Covering a greasy strand with a charged rim: a minibinder on holo-[acyl-carrier-protein] synthase

The site poses a problem of two chemistries side by side. The middle is a sheet surface lined with greasy side chains, which wants to be buried under something equally greasy. Around it lie serines, backbone groups and charged residues, which lose their water when covered and need polar partners in return. A binder has to satisfy both at once.

The target is holo-[acyl-carrier-protein] synthase: MAGFDGQFSVGIDIEDIGRFKKLNLKEDKVFLNKVFTKKELKYSFSKKNFGQHLAVRYVAKEAVVKALGNKKIAYNKIEIVNDKSGRPGAVIANKRFKDINIKISLSHCSDKAVAMALLI
The starting binder, a 90-residue minibinder, is: SEAELRRFVRRFFARLRRRAGDDNPELQRAIDAYERALHVMLDLMRANGISLEDQVRLSVQLANGAVDNLIRAFDNPSLPFRVTEEDVYQ

In silico complex, binder last:
Amino acid sequence: MAGFDGQFSVGIDIEDIGRFKKLNLKEDKVFLNKVFTKKELKYSFSKKNFGQHLAVRYVAKEAVVKALGNKKIAYNKIEIVNDKSGRPGAVIANKRFKDINIKISLSHCSDKAVAMALLI
Amino acid sequence: SEAELRRFVRRFFARLRRRAGDDNPELQRAIDAYERALHVMLDLMRANGISLEDQVRLSVQLANGAVDNLIRAFDNPSLPFRVTEEDVYQ
């Protein structure tokens, strides 16, 4: 599989925010728990614009997975976090990938979220 | 225009390569990877019907994010610079 050789890798993704605007914690529980961590769900649903918060995390996870060469990893094992300065990053709760340093760039417009991920 | 945006992306990464210098080939390869990725992202933005105005704004944000990430990953003090939407049209 191409994309990661222990030096660096860059992945990208784009996603519709609308997919996430209609999700409901009760009705969509199985999907939400498969894709997001408990911390991510708690934070996102505390916001009026929770759909956007879910979308940016989803697209960031997709970018990370693509940078890993599309290796199979459960999305709820990838947590999108902010560092002390508020910059987004990711941590992977999988010993296979524990030493990878992940940097993320995120942005959105009214209906799309985009991400780029750098893995070192 | 889209042509202006693509020219901006090329110029941005040319500037980034110059600021990075030639004494770290790994950094130069990472910059190349970012440039290829951002061009693919422009293709995706167009295919997804994102307005040109939003493509410009998102691309500038992603470009500045790339600089921030490369600074953090490679700790190069000569890398920092920022771009704005106005720079796309110059």

On the target, F8, V10, I12, I14, V114, M116, L118 and I120 form the greasy part. S105, S107 and H108 offer polar groups, and D83, R87, K103 and K112 bring charge. The binder answers with two helices. Helix 2 runs over the greasy residues with A30, A33, Y34, V40, M41 and L44. Helix 3 adds L58 and L62, along with polar residues such as Q61, N69 and R72. Everything here, structures and outcomes alike, is computed from predicted interfaces; nothing has been measured.

The first variant carries two substitutions on helix 3, L58->M and L62->Y. Together they are predicted to weaken binding. In the reference, L58 lies against S107, H108 and C109, and L62 covers V114 and M116. The model gives no trustworthy placement for this variant, so its new contacts can't be read. Perhaps the changed shapes fit this packed region less well, but the pair can't be separated. The reference stays as it was.

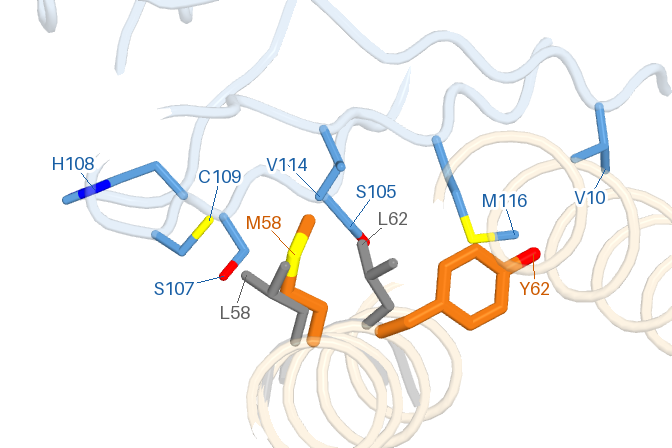
L58->M and L62->Y in close-up, laid onto the earlier design's pose, with the old side chains gray, the new ones orange and target residues including S107, H108, V114 and M116 blue. Only one of the repeated predictions is pictured each time, with dashes for its possible hydrogen bonds; only those that persist from model to model count as bonds in the text.

Next comes E26->R, near the start of helix 2. Against the target, this substitution is predicted to make for a far better binder. E26 hardly meets F8, while R26 lies against it. Arginine's longer side chain probably covers more of that aromatic ring. Elsewhere the contacts shift both ways: M41 gains I14, L44 gains I12 and L58 gains V114, while A33 and Y34 lose V10 and R72 loses K103. E26->R is carried forward into the reference.

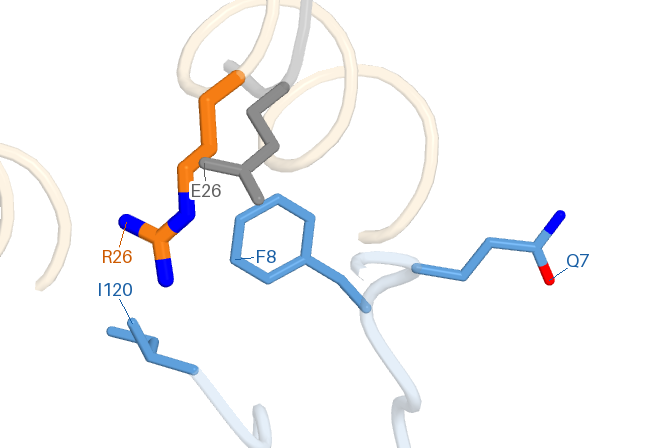
E26->R in close-up, with Q7, F8 and I120 of the target.

The next variant combines A30->M on helix 2 with L58->Q on helix 3. Their effect on binding, judged against the reference, is predicted to be a large reduction. A30 is a small residue against F8, and L58 sits over S107, H108 and V114. Again there is no reliable pose for the variant. One plausible reason is that glutamine brings a polar group to a spot where leucine meets V114, but the larger M30 could equally be at fault. The reference is kept.

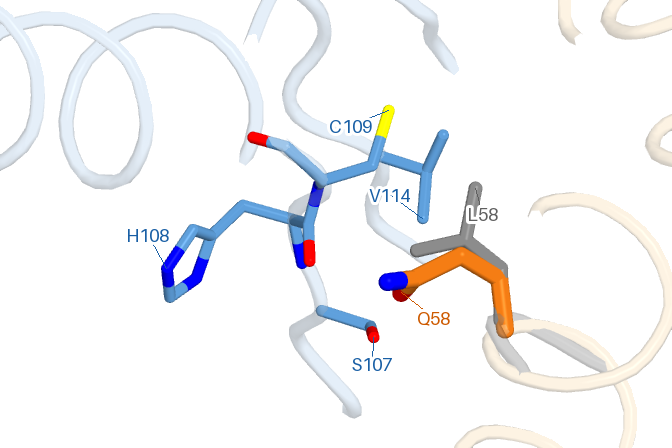
L58->Q in close-up, laid onto the earlier design's pose, with S107, H108, C109 and V114 of the target.

Then Y34->L on helix 2 is paired with Q61->D on helix 3. The pair probably improves binding, by the model's estimate. Y34 covers M116 and L118; L34 keeps both and adds V10. D61 keeps the hydrogen bond and the packing that Q61 has with S107. Binder residue A66 also gains a hydrogen bond from its backbone to S105. Leucine, being wholly greasy, suits its three greasy neighbors, though the gain belongs to the pair and can't be divided. Both substitutions enter the reference.

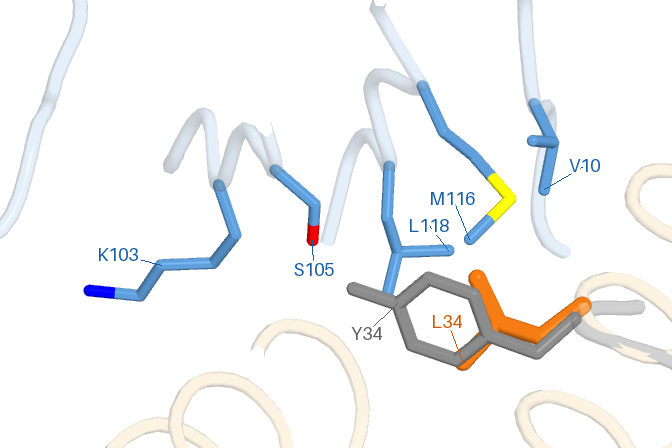
Y34->L in close-up, with V10, K103, S105, M116 and L118 of the target.

A30->V returns to the helix 2 position facing F8, this time alone. The prediction is that it likely favors complex formation. A30 touches only F8, whereas V30 reaches both F8 and L118, probably because the slightly larger greasy side chain fills more of the space. R26 now hydrogen-bonds to the backbone of Q7, A33 meets F8 and R72 pairs with D83. In exchange, L34 gives up L118, A37 gives up V10 and M41 gives up I14. The new reference includes A30->V.

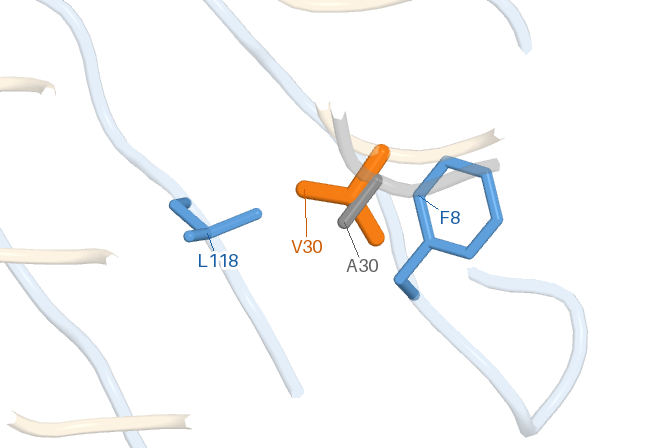
A30->V in close-up, with F8 and L118 of the target.

R72->K tests the charged rim, on helix 3. It is predicted to have no effect on binding. R72 pairs with D83, packs against R87 and K103, and hydrogen-bonds to the backbone of P88, all with the like charge of R87 close by. K72 keeps only the salt bridge. Retaining the positive charge may be enough here, or the other contacts may count for little. The reference doesn't change.

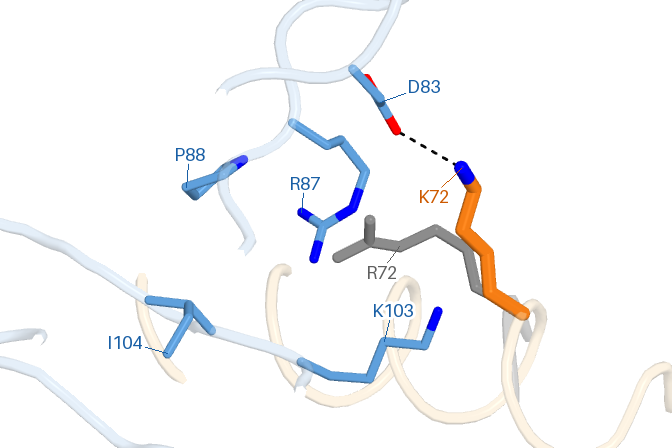
R72->K in close-up, with D83, R87, P88, K103 and I104 of the target.

The following variant joins M45->Q on helix 2 with L62->Y on helix 3. Against the target, the two are predicted to make for an unchanged binder. Residue 45 only grazes I14 and V114, before and after. L62 covers S105, L106, V114 and M116, while Y62 keeps M116 alone. R72 also loses its links to D83 and P88. So many lost contacts would suggest a cost, and the contacts don't explain why none is predicted. The reference stands.

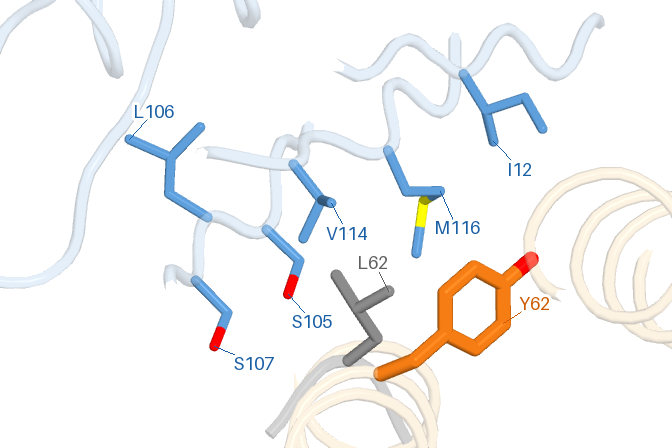
L62->Y in close-up, with I12, S105, L106, S107, V114 and M116 of the target.

D68->T, also on helix 3, faces the target's R87. The effect on binding, judged against the reference, is predicted to be neutral. D68 both packs against R87 and forms a salt bridge with it; T68, which has no charge, keeps only the packing. R72 loses its hydrogen bond to P88 as well. A salt bridge at a rim often repays little more than the cost of stripping its water, which may be the case here. The reference is retained.

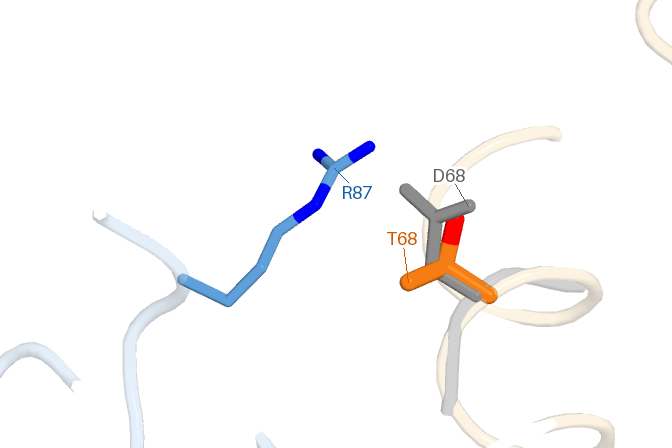
D68->T in close-up, with R87 of the target.

L44->F is a greasy-for-greasy exchange on helix 2. It probably makes no difference to binding, according to the prediction. L44 sits over I12 and I14, and F44 covers the same two residues. The aromatic ring is bigger, but it finds no new partner, which fits the flat result. The reference is unaltered.

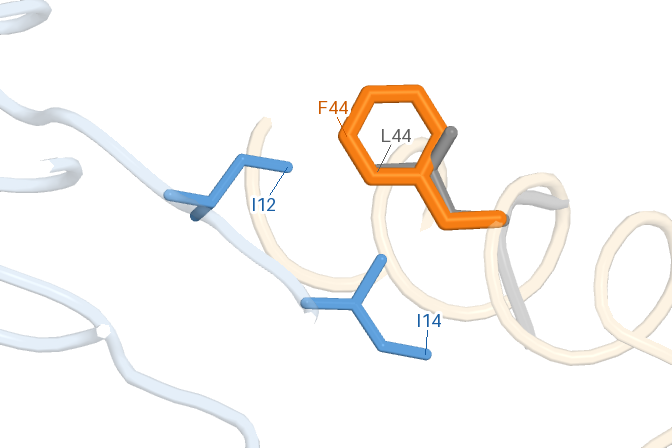
L44->F in close-up, with I12 and I14 of the target.

R72->Q removes the charge at the rim position. The model expects that it likely leaves complex formation unaffected. Q72 replaces the salt bridge to D83 with a hydrogen bond and drops the contacts with R87, K103 and P88. As with lysine, losing most of arginine's contacts has no predicted cost, so they probably contribute little on balance. The reference remains.

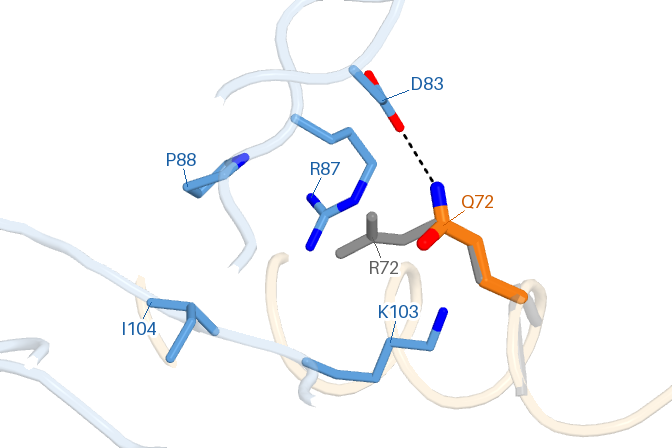
R72->Q in close-up, with D83, R87, P88, K103 and I104 of the target.

A33->S puts a small polar residue on helix 2, beside F8. It is predicted to have no effect on binding. S33 still packs against F8, just as A33 does, and the only other change is R72's lost hydrogen bond to P88. The two side chains are close in size, which probably explains why so little moves. The reference carries on as before.

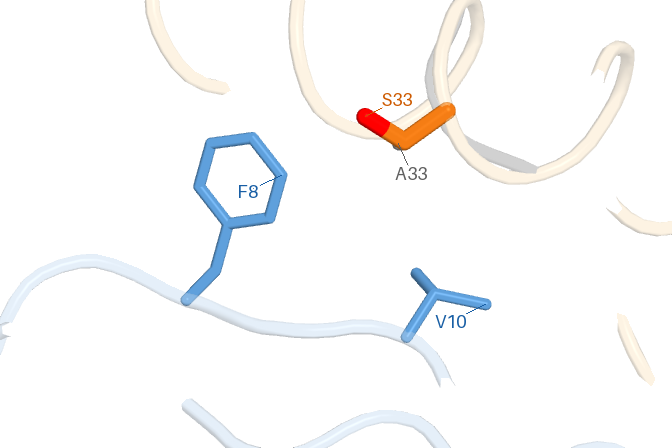
A33->S in close-up, with F8 and V10 of the target.

Helix 2 now takes two substitutions, L34->R and M45->G. Against the target, they are predicted to make for a worse binder. L34 covers V10 and M116. R34 keeps V10, loses M116 and gains a hydrogen bond to S105, while G45 still grazes I14. L38 and M41 pick up M116, but L62 loses L106 and D68 loses R87. Burying a charge among greasy residues may be the cost, though glycine, which tends to loosen helices, could share the blame. The reference is kept.

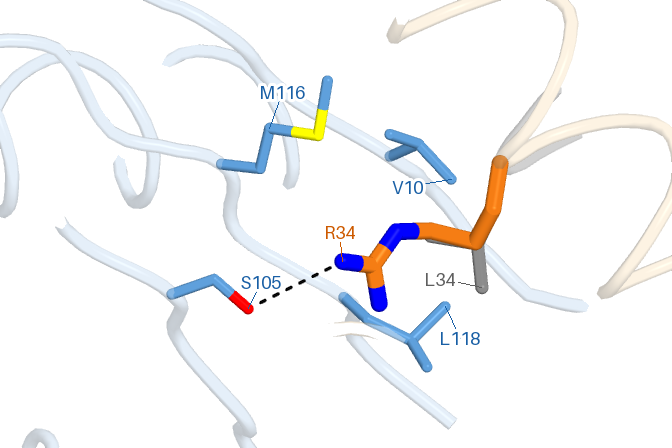
L34->R in close-up, with V10, S105, M116 and L118 of the target.

L34->E places a negative charge at that same position, alone. Its effect on binding, judged against the reference, is predicted to be neutral. E34 touches V114 instead of V10 and M116, but the whole binder also settles into a different pose. That makes a contact-by-contact comparison unsafe, and the contacts don't explain why the charge is tolerated. The reference is unchanged.

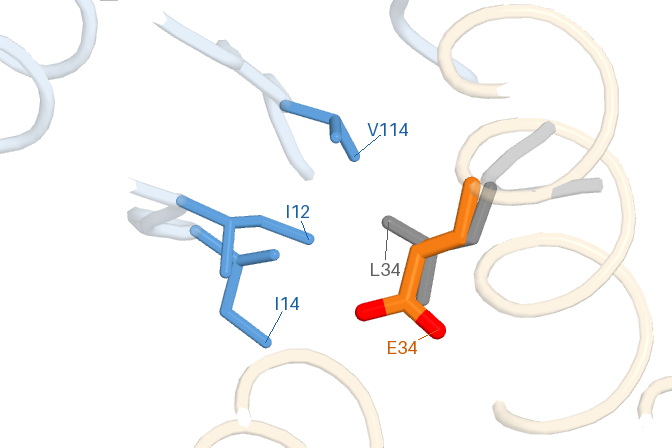
L34->E in close-up, with the old binder laid onto the new pose and I12, I14 and V114 of the target.

V40->F enlarges a greasy residue on helix 2. By prediction, it probably makes no difference to binding. V40 packs against I12, and so does F40. The extra bulk gains no further contact, which may be why nothing is won. The reference holds.

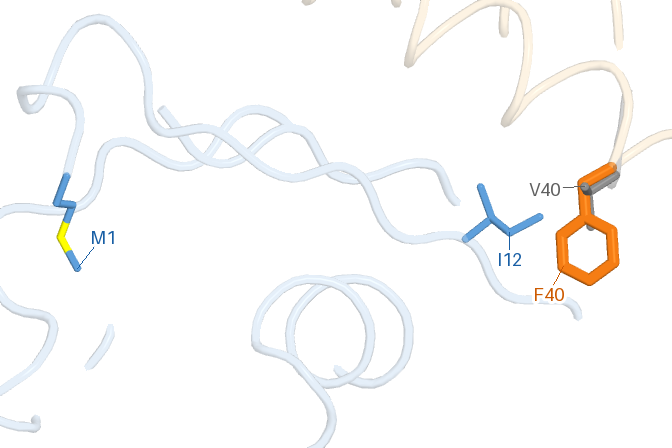
V40->F in close-up, with M1 and I12 of the target.

R72->D reverses the charge at the rim. The prediction is that it likely leaves complex formation unaffected. D72 gives up D83 and forms a salt bridge with R87 instead, still packing against K103. With both charge signs present on the target here, either sign can find a partner. The reference stays.

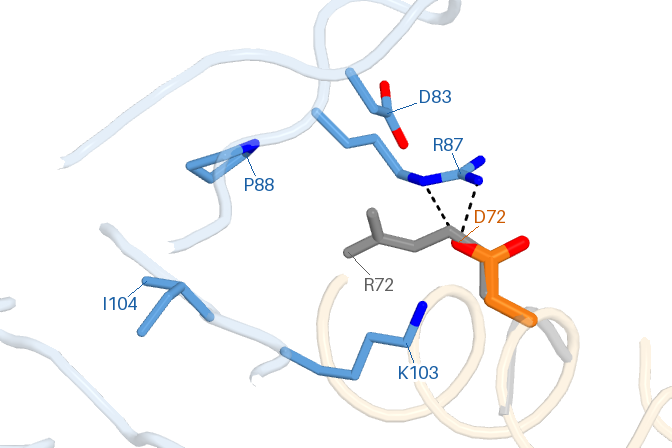
R72->D in close-up, with D83, R87, P88, K103 and I104 of the target.

N48->F exchanges a polar side chain for an aromatic one toward the end of helix 2. It is predicted to have no effect on binding. N48 packs against I14; F48 does too, and adds K112. That extra contact, with a flexible charged side chain, may be worth little. The reference is not replaced.

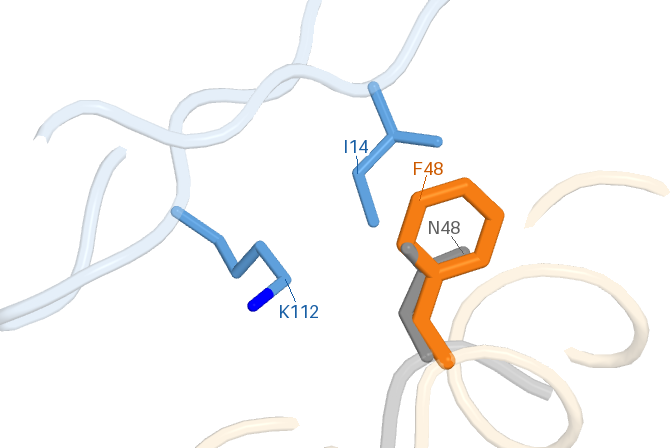
N48->F in close-up, with I14 and K112 of the target.

R72->A cuts the rim residue back to a stub. Against the target, it is predicted to make for an unchanged binder. A72 merely grazes R87 and K103, and D68 loses its packing on R87, while I50 gains I14. Even with the salt bridge gone, no penalty appears, which again suggests that this side chain adds little on balance. The reference stays in place.

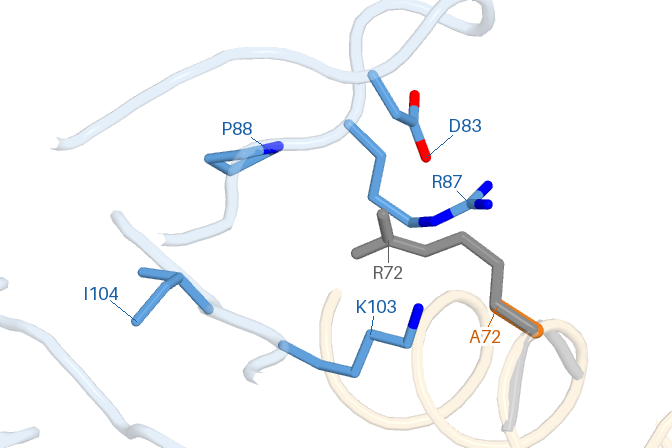
R72->A in close-up, with D83, R87, P88, K103 and I104 of the target.

L44->E sets a charge over the isoleucines. Its effect on binding, judged against the reference, is predicted to be neutral. E44 keeps I14 but loses I12, and I50 gains I14. A charge here would normally be expected to hurt; perhaps it can still reach water, but the contacts don't settle it. The reference is again retained.

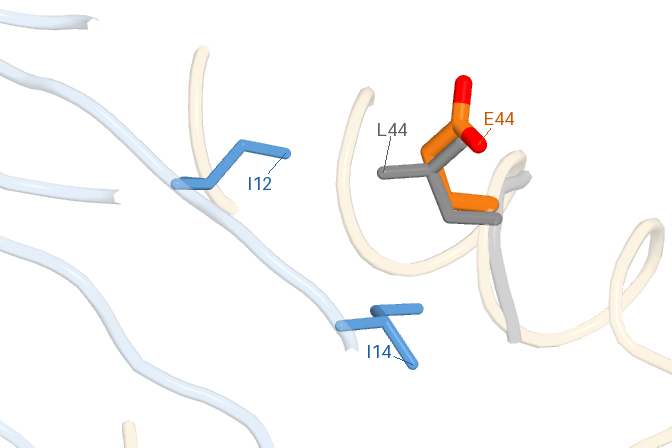
L44->E in close-up, with I12 and I14 of the target.

The best design overall is therefore the starting binder with E26->R, A30->V, Y34->L and Q61->D. It is predicted to bind far better than the start, and the model is confident of its interface.

The final binder is: SEAELRRFVRRFFARLRRRAGDDNPRLQRVIDALERALHVMLDLMRANGISLEDQVRLSVDLANGAVDNLIRAFDNPSLPFRVTEEDVYQ

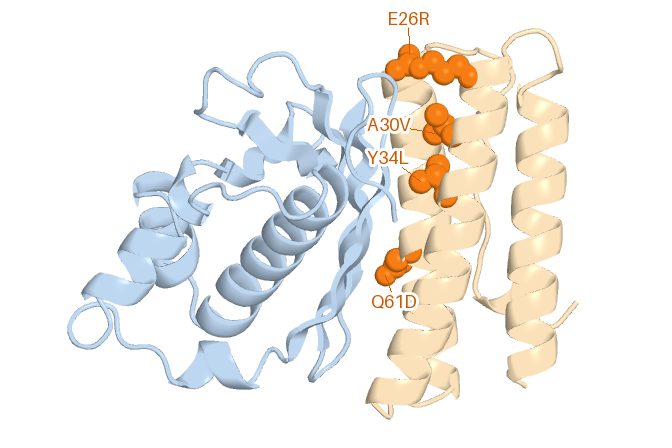
The whole final complex, with the target pale blue, the binder pale orange and the side chains that differ from the start shown as orange spheres.

So what does this target want? The predictions favor a long, positively charged arginine at position 26, beside F8 and Q7, and this is the clearest single lesson. At position 30 they favor a modest greasy residue, valine over alanine, filling the space between F8 and L118. Methionine there was seen only alongside L58->Q, so its own effect is unknown. Leucine at 34 and aspartate at 61 are favored as a pair, one over V10 and M116, the other bonded to S107.

Leucine at 58, over S107, H108, C109 and V114, looks worth keeping: both variants that change it are predicted to be worse, although each carries a second substitution. Position 62 is less clear, since tyrosine appears in one weaker variant and one neutral one. At 34, arginine together with M45->G is best avoided, yet glutamate alone is predicted to be tolerated, so charge there is a risk rather than a rule.

The rest is forgiving. Position 72 accepts every residue tried, whether positive, negative, neutral or small, and D68 can lose its charge, so the predictions give little reason to build the design around those rim salt bridges. Positions 33, 40, 44 and 48 also tolerate their substitutions, and extra aromatic bulk at 40, 44 or 48 brings no predicted gain. What the predictions favor, then, is fitting the greasy surface closely around F8, V10, L118 and V114, and giving S107 a polar partner.